# Substitutions in a nanobody against a Lactobacillaceae helix-turn-helix protein

The target is an HTH cro/C1-type domain-containing protein from Lactobacillaceae.

Target sequence: MEVIDTLATLHAERLKQGLSQRELADRIGMKQPQLAKIERLDSVPSFATLNRYAAGLGLKLKLSVIA

Starting nanobody, numbered sequentially along the chain: QVQLVESGGGLVQAGGSLRLSCAVSGRISSFYLPGWFRQAPGKEREFVATIIGRSGKELYADSVKGRFTISRDTAKNMVFLQMNSLKIEDTALYYCAVIPFGRGSGGRGFGDGDYWGQGTQVTVSS

This is the structural model for those sequences.
């Protein structure tokens, strides 16, 4: 659930900033089809990939462990 | 097939209020991003507001934050935009969008060729 909510947040933030998938993918060194798969939930990105995605939007991810 | 019908647009004086509605019909997954965009004459379409995931967290464009409130009625498949303290700059064609998501059906992301309504015009006069 948290990963899905994180991806939804990153996706919504890209839309808020007015960035196309191509523009963001170029910014973070990713191919546009890869970003499209991630945003469709057709691929589970690594934590490193999530951080690159967030950094391209000027955001930071915080990982926590919950009981 | 998903269909969206926006309503609630109109002519209003600056400082006034309007409430936009979006009725969504057809099959909707349990994971989706409902939202509003707008396009003013001679400008690019811009993001207005969305409700994020299952958390229900709201995200707004800076230009409307504090004045607009997005909400939804999940039982009725409706999305709303309450617009208060309207300014001339808010004049635009307002689009509802709904992105079915997490189904593997090939949906793209909110605002990238997903389901859109025909729009409802909001005109703010001085």

All structures and binding effects described here are computational predictions, not experimental measurements.

## Step 1: G107P/G111Y

In the binder's CDR3 loop, Gly107 grazes target Arg40, and Gly111 has no steady contact. The G107P/G111Y variant is predicted to perform on par with the starting design, which is retained. Pro107 rests against target Arg40 and Tyr111 against target His11, so added contact need not bring an advantage.

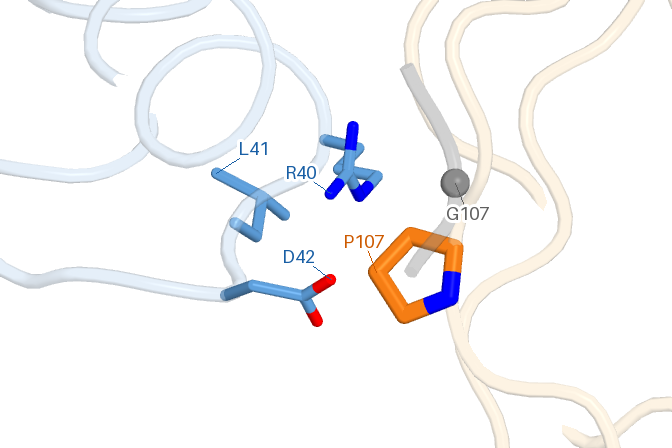
G107P near target Arg40, Leu41 and Asp42, with the old side chain gray, the new one orange and target residues blue. Throughout, dashed lines are the polar contacts of just the one model drawn; the text follows the consensus of the predictions, so the two can differ.

## Step 2: G53S

Binder Gly53, in CDR2, brushes target Asp5 and Ala8. The predicted grip of the G53S variant neither tightens nor loosens, and glycine stays. Ser53 makes no lasting contact, while binder Arg54 gains a salt bridge to target Asp5. Exposed charge pairs compete with water, which may explain why this one adds little.

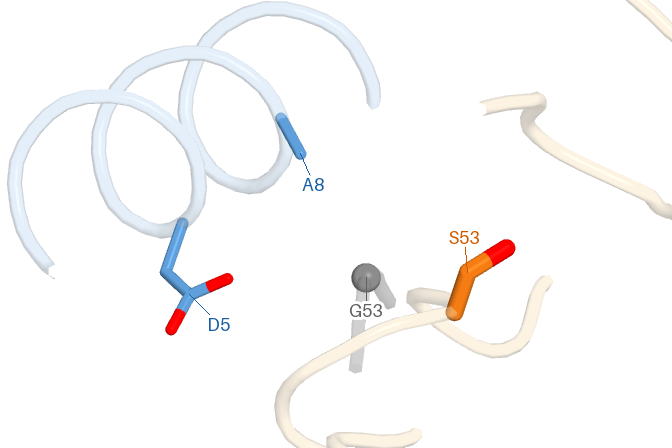
G53S beside target Asp5 and Ala8.

## Step 3: G102L/G106R

In CDR3, Gly102 lightly touches target Arg40 and Leu41, while Gly106 has no stable partner. Predicted affinity after G102L/G106R stands level with that of the starting design, which remains the best so far. Binder Ile99 gains contact with target His11, but Leu102 only skims target Arg40 and Asp42, and Arg106 stays unengaged. Neither new side chain appears to find a pocket.

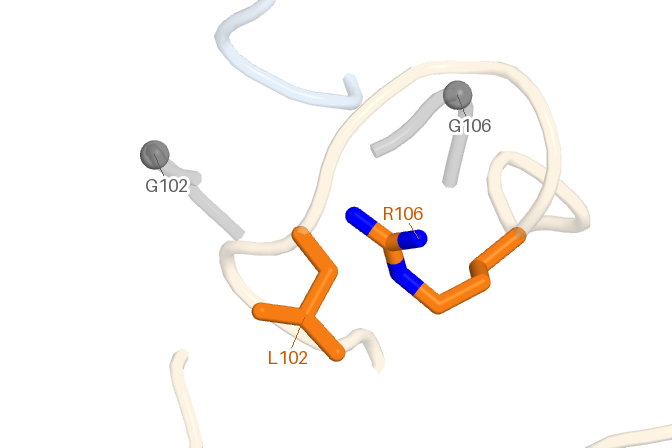
G102L/G106R, with no target residue close enough to be drawn.

## Step 4: L33E/F101Y

Binder Leu33, in CDR1, grazes target Ala8 and His11, and Phe101, in CDR3, lies against target Ile4, Ala8 and Leu41. The L33E/F101Y interface is predicted to bind far worse, and the pair is dropped. The variant cannot be placed reliably on the target. A charge and a hydroxyl may suit this largely nonpolar patch poorly, but their effects cannot be separated.

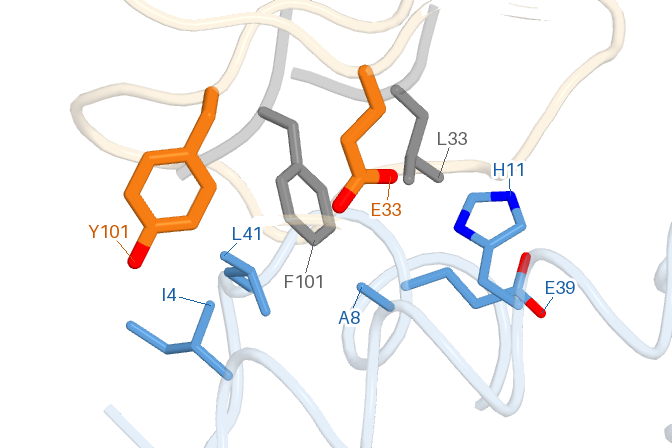
L33E/F101Y laid onto the earlier pose, near target Ile4, Ala8, His11, Glu39 and Leu41.

## Step 5: F31L/R103G

Binder Phe31, in CDR1, just reaches target Met1, and Arg103, in CDR3, has no steady contact. In the F31L/R103G variant, predicted recognition of the target is far better, making it the best design so far.

The pose shifts. Leu31 brushes target Ile4 and Leu41, and the Gly103 backbone hydrogen-bonds to target His11 and Arg14. The binder's Gly102 backbone bonds to target Gln21 and the Glu39 backbone, while binder Ile99 settles against target Leu15. Glycine plausibly lets the loop approach closely enough to use its main chain, although Leu31 may share the credit.

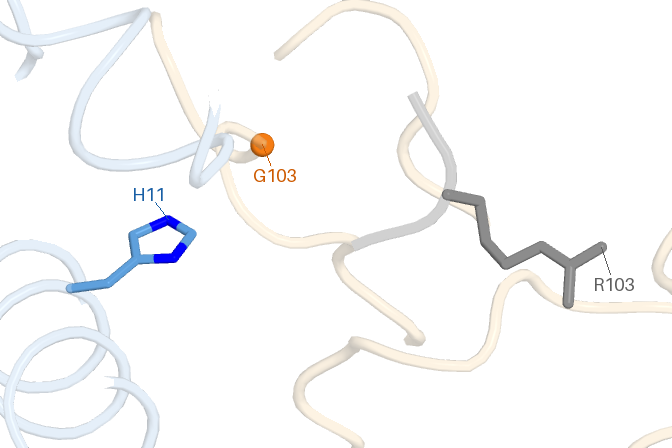
R103G near target His11.

## Step 6: I99V

Binder Ile99, in CDR3, lies against target Leu15. I99V is predicted to compromise affinity severely and is discarded. Val99 only grazes target His11, and the pose moves. Binder residues 106 to 108 find new contacts, but Gly102 loses its bonds to target Gln21 and Glu39, and Gly103 its bond to target His11. Isoleucine's extra carbon seems to provide a hydrophobic support that positions the loop.

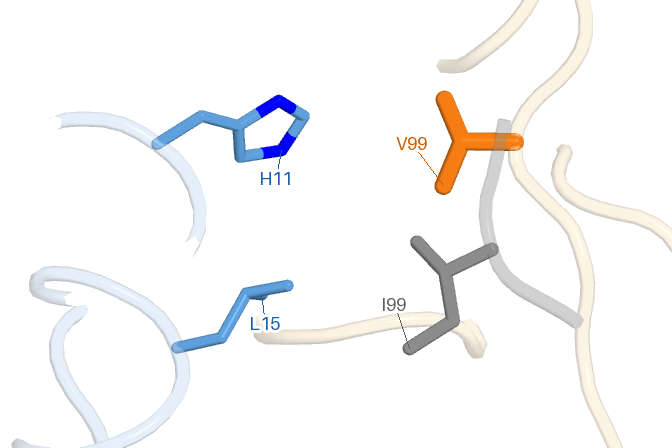
I99V beside target His11 and Leu15.

## Step 7: G106Y

Binder Gly106 sits in slight contact with target Ser20. The G106Y variant is predicted to perform about as well as the best design so far and is not adopted. Binder Arg108 gains a backbone hydrogen bond with target Gly18, but Tyr106 still only brushes Ser20, suggesting that its ring remains mostly in solvent.

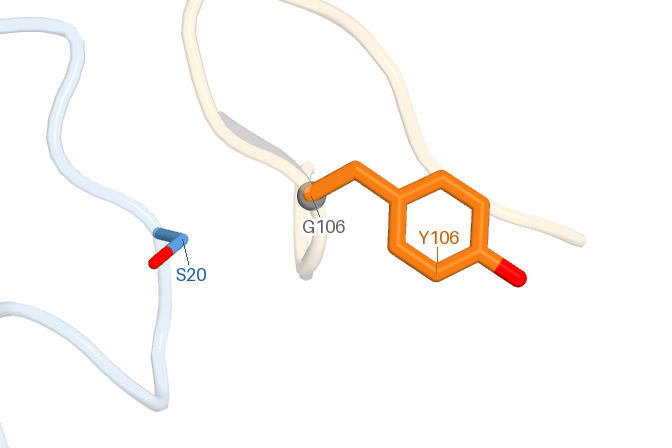
G106Y beside target Ser20.

## Step 8: L33I

Binder Leu33 now nestles against His11 and Ala12 on a target helix. The predicted grip of the L33I variant loosens greatly, so leucine stays. Ile33 meets target Ala8 instead, the pose shifts, and binder Gly102 loses its bonds to target Gln21 and Glu39. The two side chains are isomers, so shape is the likely cause: isoleucine branches at the β-carbon, nearer the backbone.

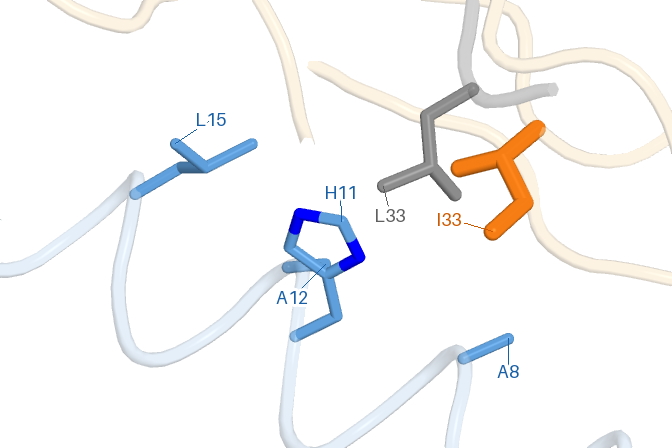
L33I among target Ala8, His11, Ala12 and Leu15.

## Step 9: G103T

Binder Gly103 hydrogen-bonds through its backbone to target His11 and Arg14. Predicted affinity after G103T stands far below that of the best design so far, and glycine is kept. Thr103 has no steady contact, and the shifted binder also loses the Gly102 bonds and the contact between Ile99 and target Leu15. Neither arginine nor threonine engages here, which suggests a need for glycine's small size or backbone freedom.

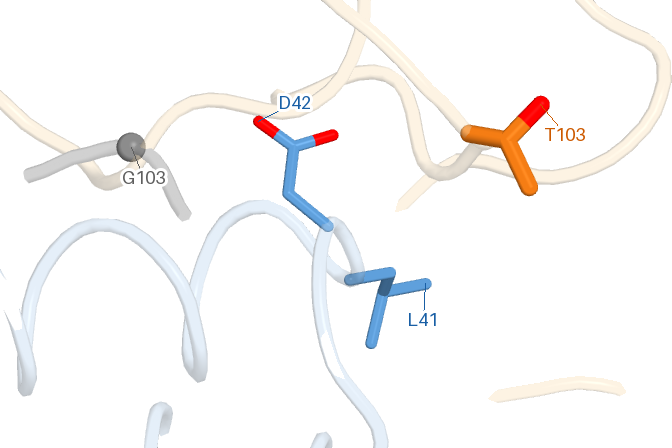
G103T near target Leu41 and Asp42.

## Step 10: L33I/F101L

Binder Leu33 contacts target His11 and Ala12, while Phe101 spans target Ala8 and Leu41. The L33I/F101L interface is predicted to bind far worse and is set aside. In an altered pose, Ile33 moves to target Ala8 and Leu101 holds only target Leu41. L33I alone could account for the decline, leaving the effect of F101L unresolved here.

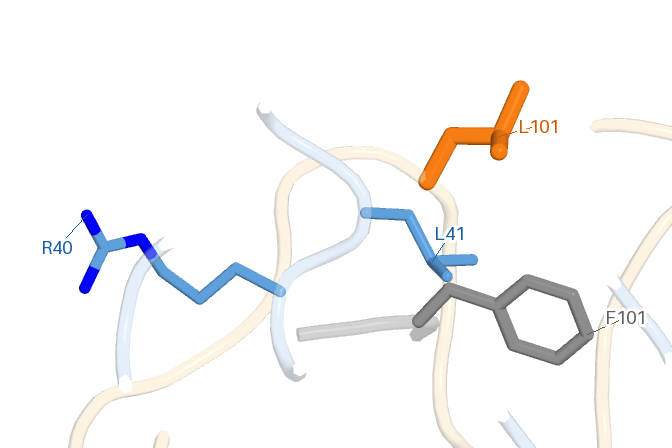
F101L near target Arg40 and Leu41.

## Step 11: L59I

Binder Leu59, in CDR2, rests against target Ala12 and Lys16. In the L59I variant, predicted recognition is better, and it becomes the best design so far. Ile59 and binder Lys57 both meet target Thr9, while binder Ile52 gives up target Thr9 and Ala12. β-branching may suit this CDR2 strand, but the exchange of contacts does not clearly explain the gain.

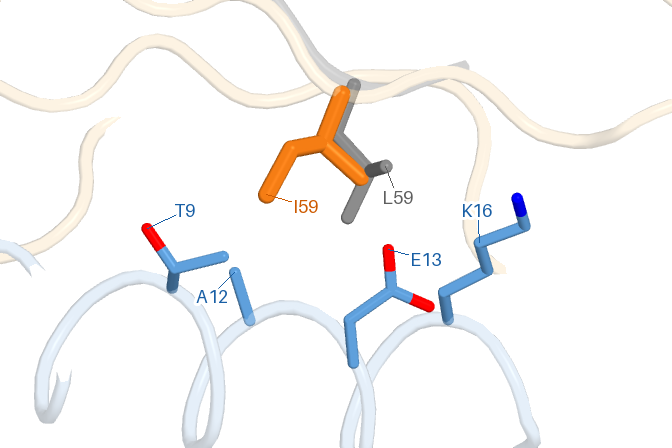
L59I near target Thr9, Ala12, Glu13 and Lys16.

## Step 12: F101V/S105Y

Binder Phe101 covers target Ala8 and Leu41. Ser105, also in CDR3, lies against target Gln21 and shares a backbone hydrogen bond with it. F101V/S105Y is predicted to weaken affinity greatly and is rejected. The pose shifts, Val101 has no steady contact, and Tyr105 merely skims target Gln21 and Gln32. Lost nonpolar bulk, crowding near Gln21, or both could be responsible.

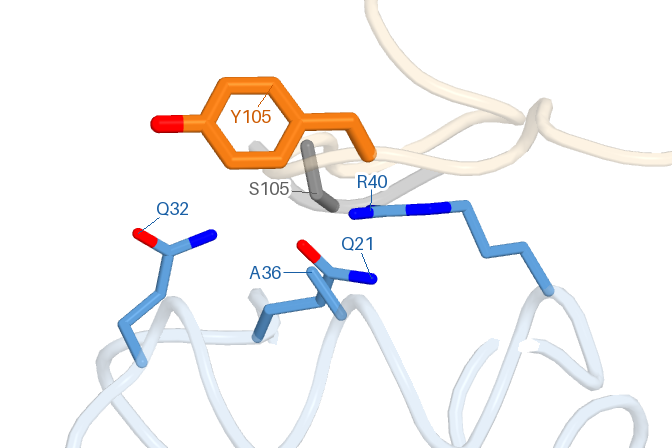
S105Y near target Gln21, Gln32, Ala36 and Arg40.

## Step 13: L33V

Binder Leu33 sits against target His11 and Ala12. The L33V variant is predicted to perform far worse than the best design so far and is not kept. Like isoleucine, valine contacts target Ala8 instead. The binder shifts, separating its Ile99 from target Leu15 and its Tyr60 from target Lys16. Both β-branched residues seem unable to reproduce leucine's fit.

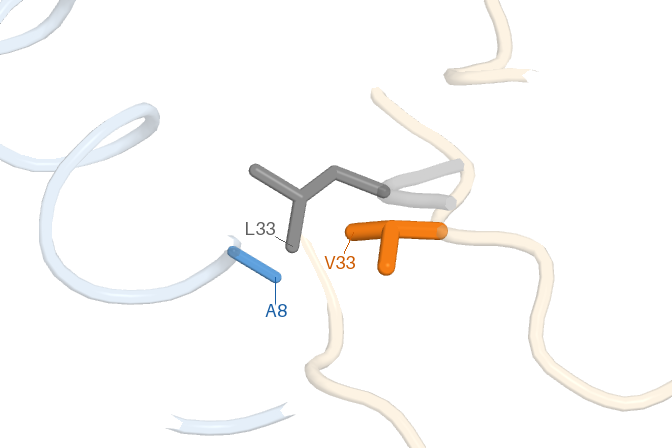
L33V beside target Ala8.

## Step 14: I99V

Binder Ile99 still contacts target Leu15 in the design carrying Ile59. The predicted grip of the I99V variant loosens sharply, and isoleucine is retained. As in step 6, Val99 only grazes target His11, the pose moves, and the binder's Gly102 bonds disappear. Binder Phe37 reaches target Leu15 but apparently cannot compensate.

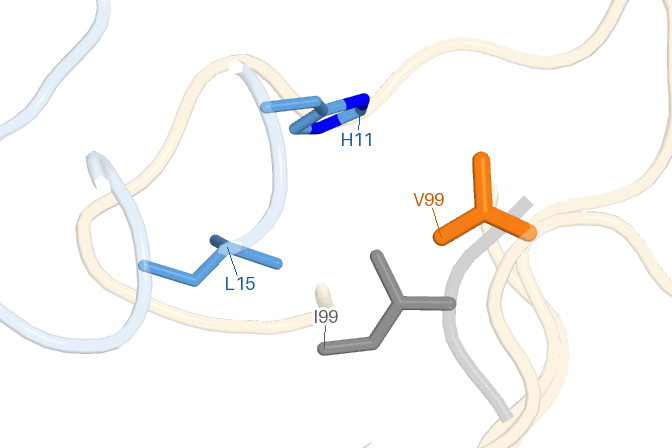
I99V beside target His11 and Leu15.

## Step 15: L33I/G106Y

Binder Leu33 meets target His11 and Ala12, and Gly106 brushes target Ser20. Predicted affinity after L33I/G106Y stands far below that of the best design so far, so neither is carried forward. The pose shifts, Ile33 again turns to target Ala8, and Tyr106 has no lasting contact. The single substitutions in steps 7 and 8 point to L33I as the likely cause.

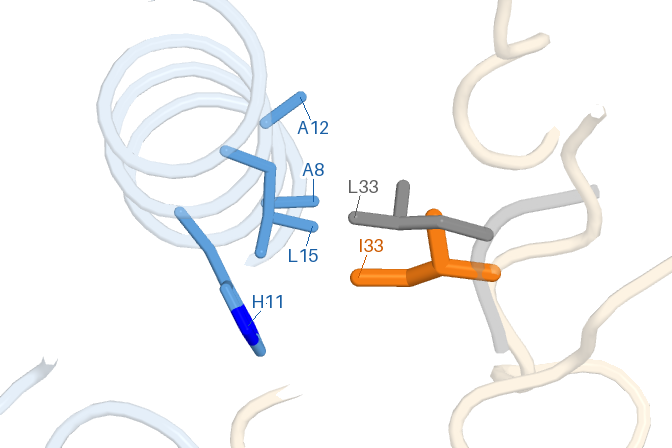
L33I among target Ala8, His11, Ala12 and Leu15.

## Step 16: F101L

The binder's Phe101 ring bridges target Ala8 and Leu41. The F101L interface is predicted to bind far worse, and phenylalanine stays. Leu101 only just reaches Leu41. Binder Gly102 loses its bond to target Gln21, and Gly103 its bonds to target His11 and Arg14. Hydrophobicity alone seems insufficient, as the broad ring probably also braces the neighboring backbone.

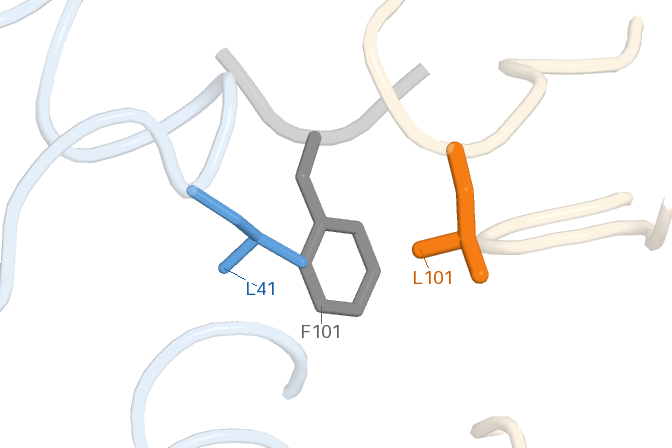
F101L beside target Leu41.

## Step 17: P100A/G104S

In CDR3, Pro100 grazes target His11, and the Gly104 backbone hydrogen-bonds to target Arg14. In the P100A/G104S variant, predicted recognition is far poorer, and the pair is discarded. Neither new residue holds a contact, and binder Phe101 parts from target Ala8. Proline restricts the backbone and glycine permits unusual turns, so either substitution could disturb the loop's shape.

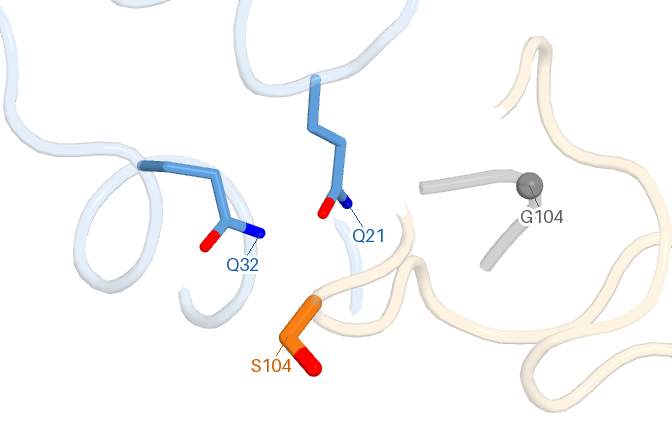
G104S near target Gln21 and Gln32.

## Step 18: G106Y

Binder Gly106 lightly touches target Ser20 in the design carrying Ile59. G106Y is predicted to leave affinity essentially unchanged and is not taken up. As in step 7, tyrosine only brushes Ser20, and binder Arg108 gains a backbone bond with target Gly18. The position appears tolerant because it is peripheral.

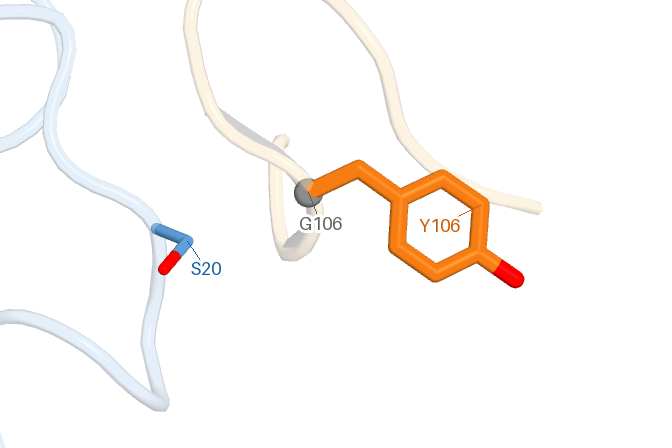
G106Y beside target Ser20.

## Step 19: L33Y/F101L

Binder Leu33 contacts target His11 and Ala12, and Phe101 contacts target Ala8 and Leu41. The L33Y/F101L variant is predicted to perform far worse than the best design so far and is dropped. Tyr33 lies along target Ala8, His11 and Ala12 and hydrogen-bonds to His11, while Leu101 makes only glancing contacts. F101L alone could explain the loss, so tyrosine fails to rescue it but is not shown to be harmful itself.

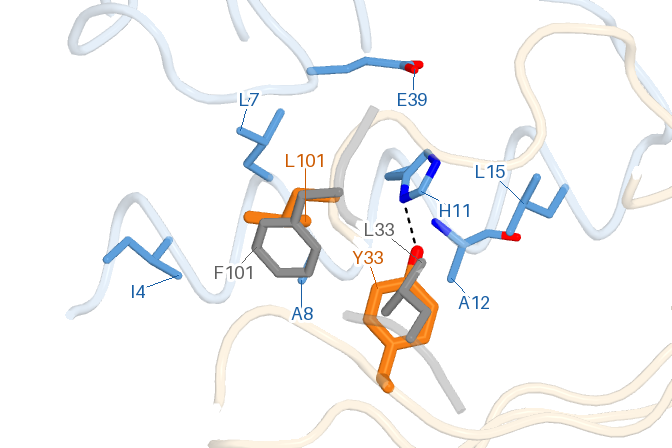
L33Y/F101L near target Ile4, Leu7, Ala8, His11, Ala12, Leu15 and Glu39.

## What the target wants from a binder

The best design overall carries F31L/L59I/R103G. It is predicted to bind far better than the starting nanobody, and its interface is modelled with moderate confidence.

Final sequence: QVQLVESGGGLVQAGGSLRLSCAVSGRISSLYLPGWFRQAPGKEREFVATIIGRSGKEIYADSVKGRFTISRDTAKNMVFLQMNSLKIEDTALYYCAVIPFGGGSGGRGFGDGDYWGQGTQVTVSS

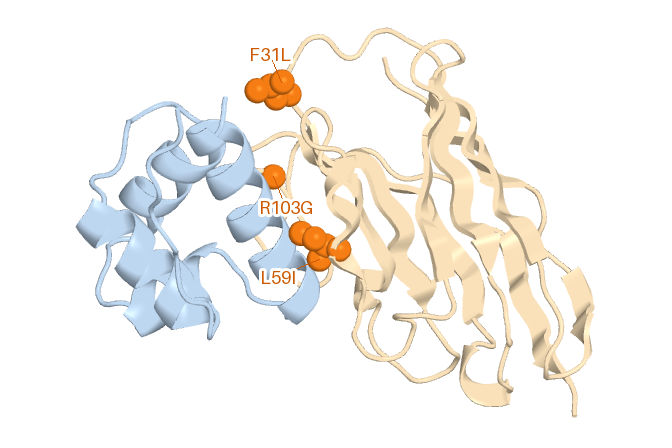
The final complex, with the target pale blue, the binder pale orange and the side chains that differ from the start as orange spheres.

The predictions favor precisely shaped nonpolar side chains along the target's first helix. Binder Leu33 fits target His11 and Ala12, Ile99 reaches target Leu15, and Phe101 spans target Ala8 and Leu41. At binder position 59, isoleucine is preferred to leucine and joins Lys57 against target Thr9. Binder Phe47, Tyr60 and Asp62 gather around target Lys16, supplying nonpolar contact, a backbone hydrogen bond and a salt bridge, though none was varied.

The target's polar residues His11, Arg14, Gln21 and Glu39 are met by the backbone of the binder's Gly102–Gly103–Gly104–Ser105 segment. The predictions favor keeping these side chains minimal, with the clearest evidence for Gly103.

The substitutions to avoid, by these predictions, are β-branched residues at binder position 33, smaller side chains at 99 or 101, and threonine at 103. Added bulk at peripheral positions such as 106 is tolerated but brings no predicted gain.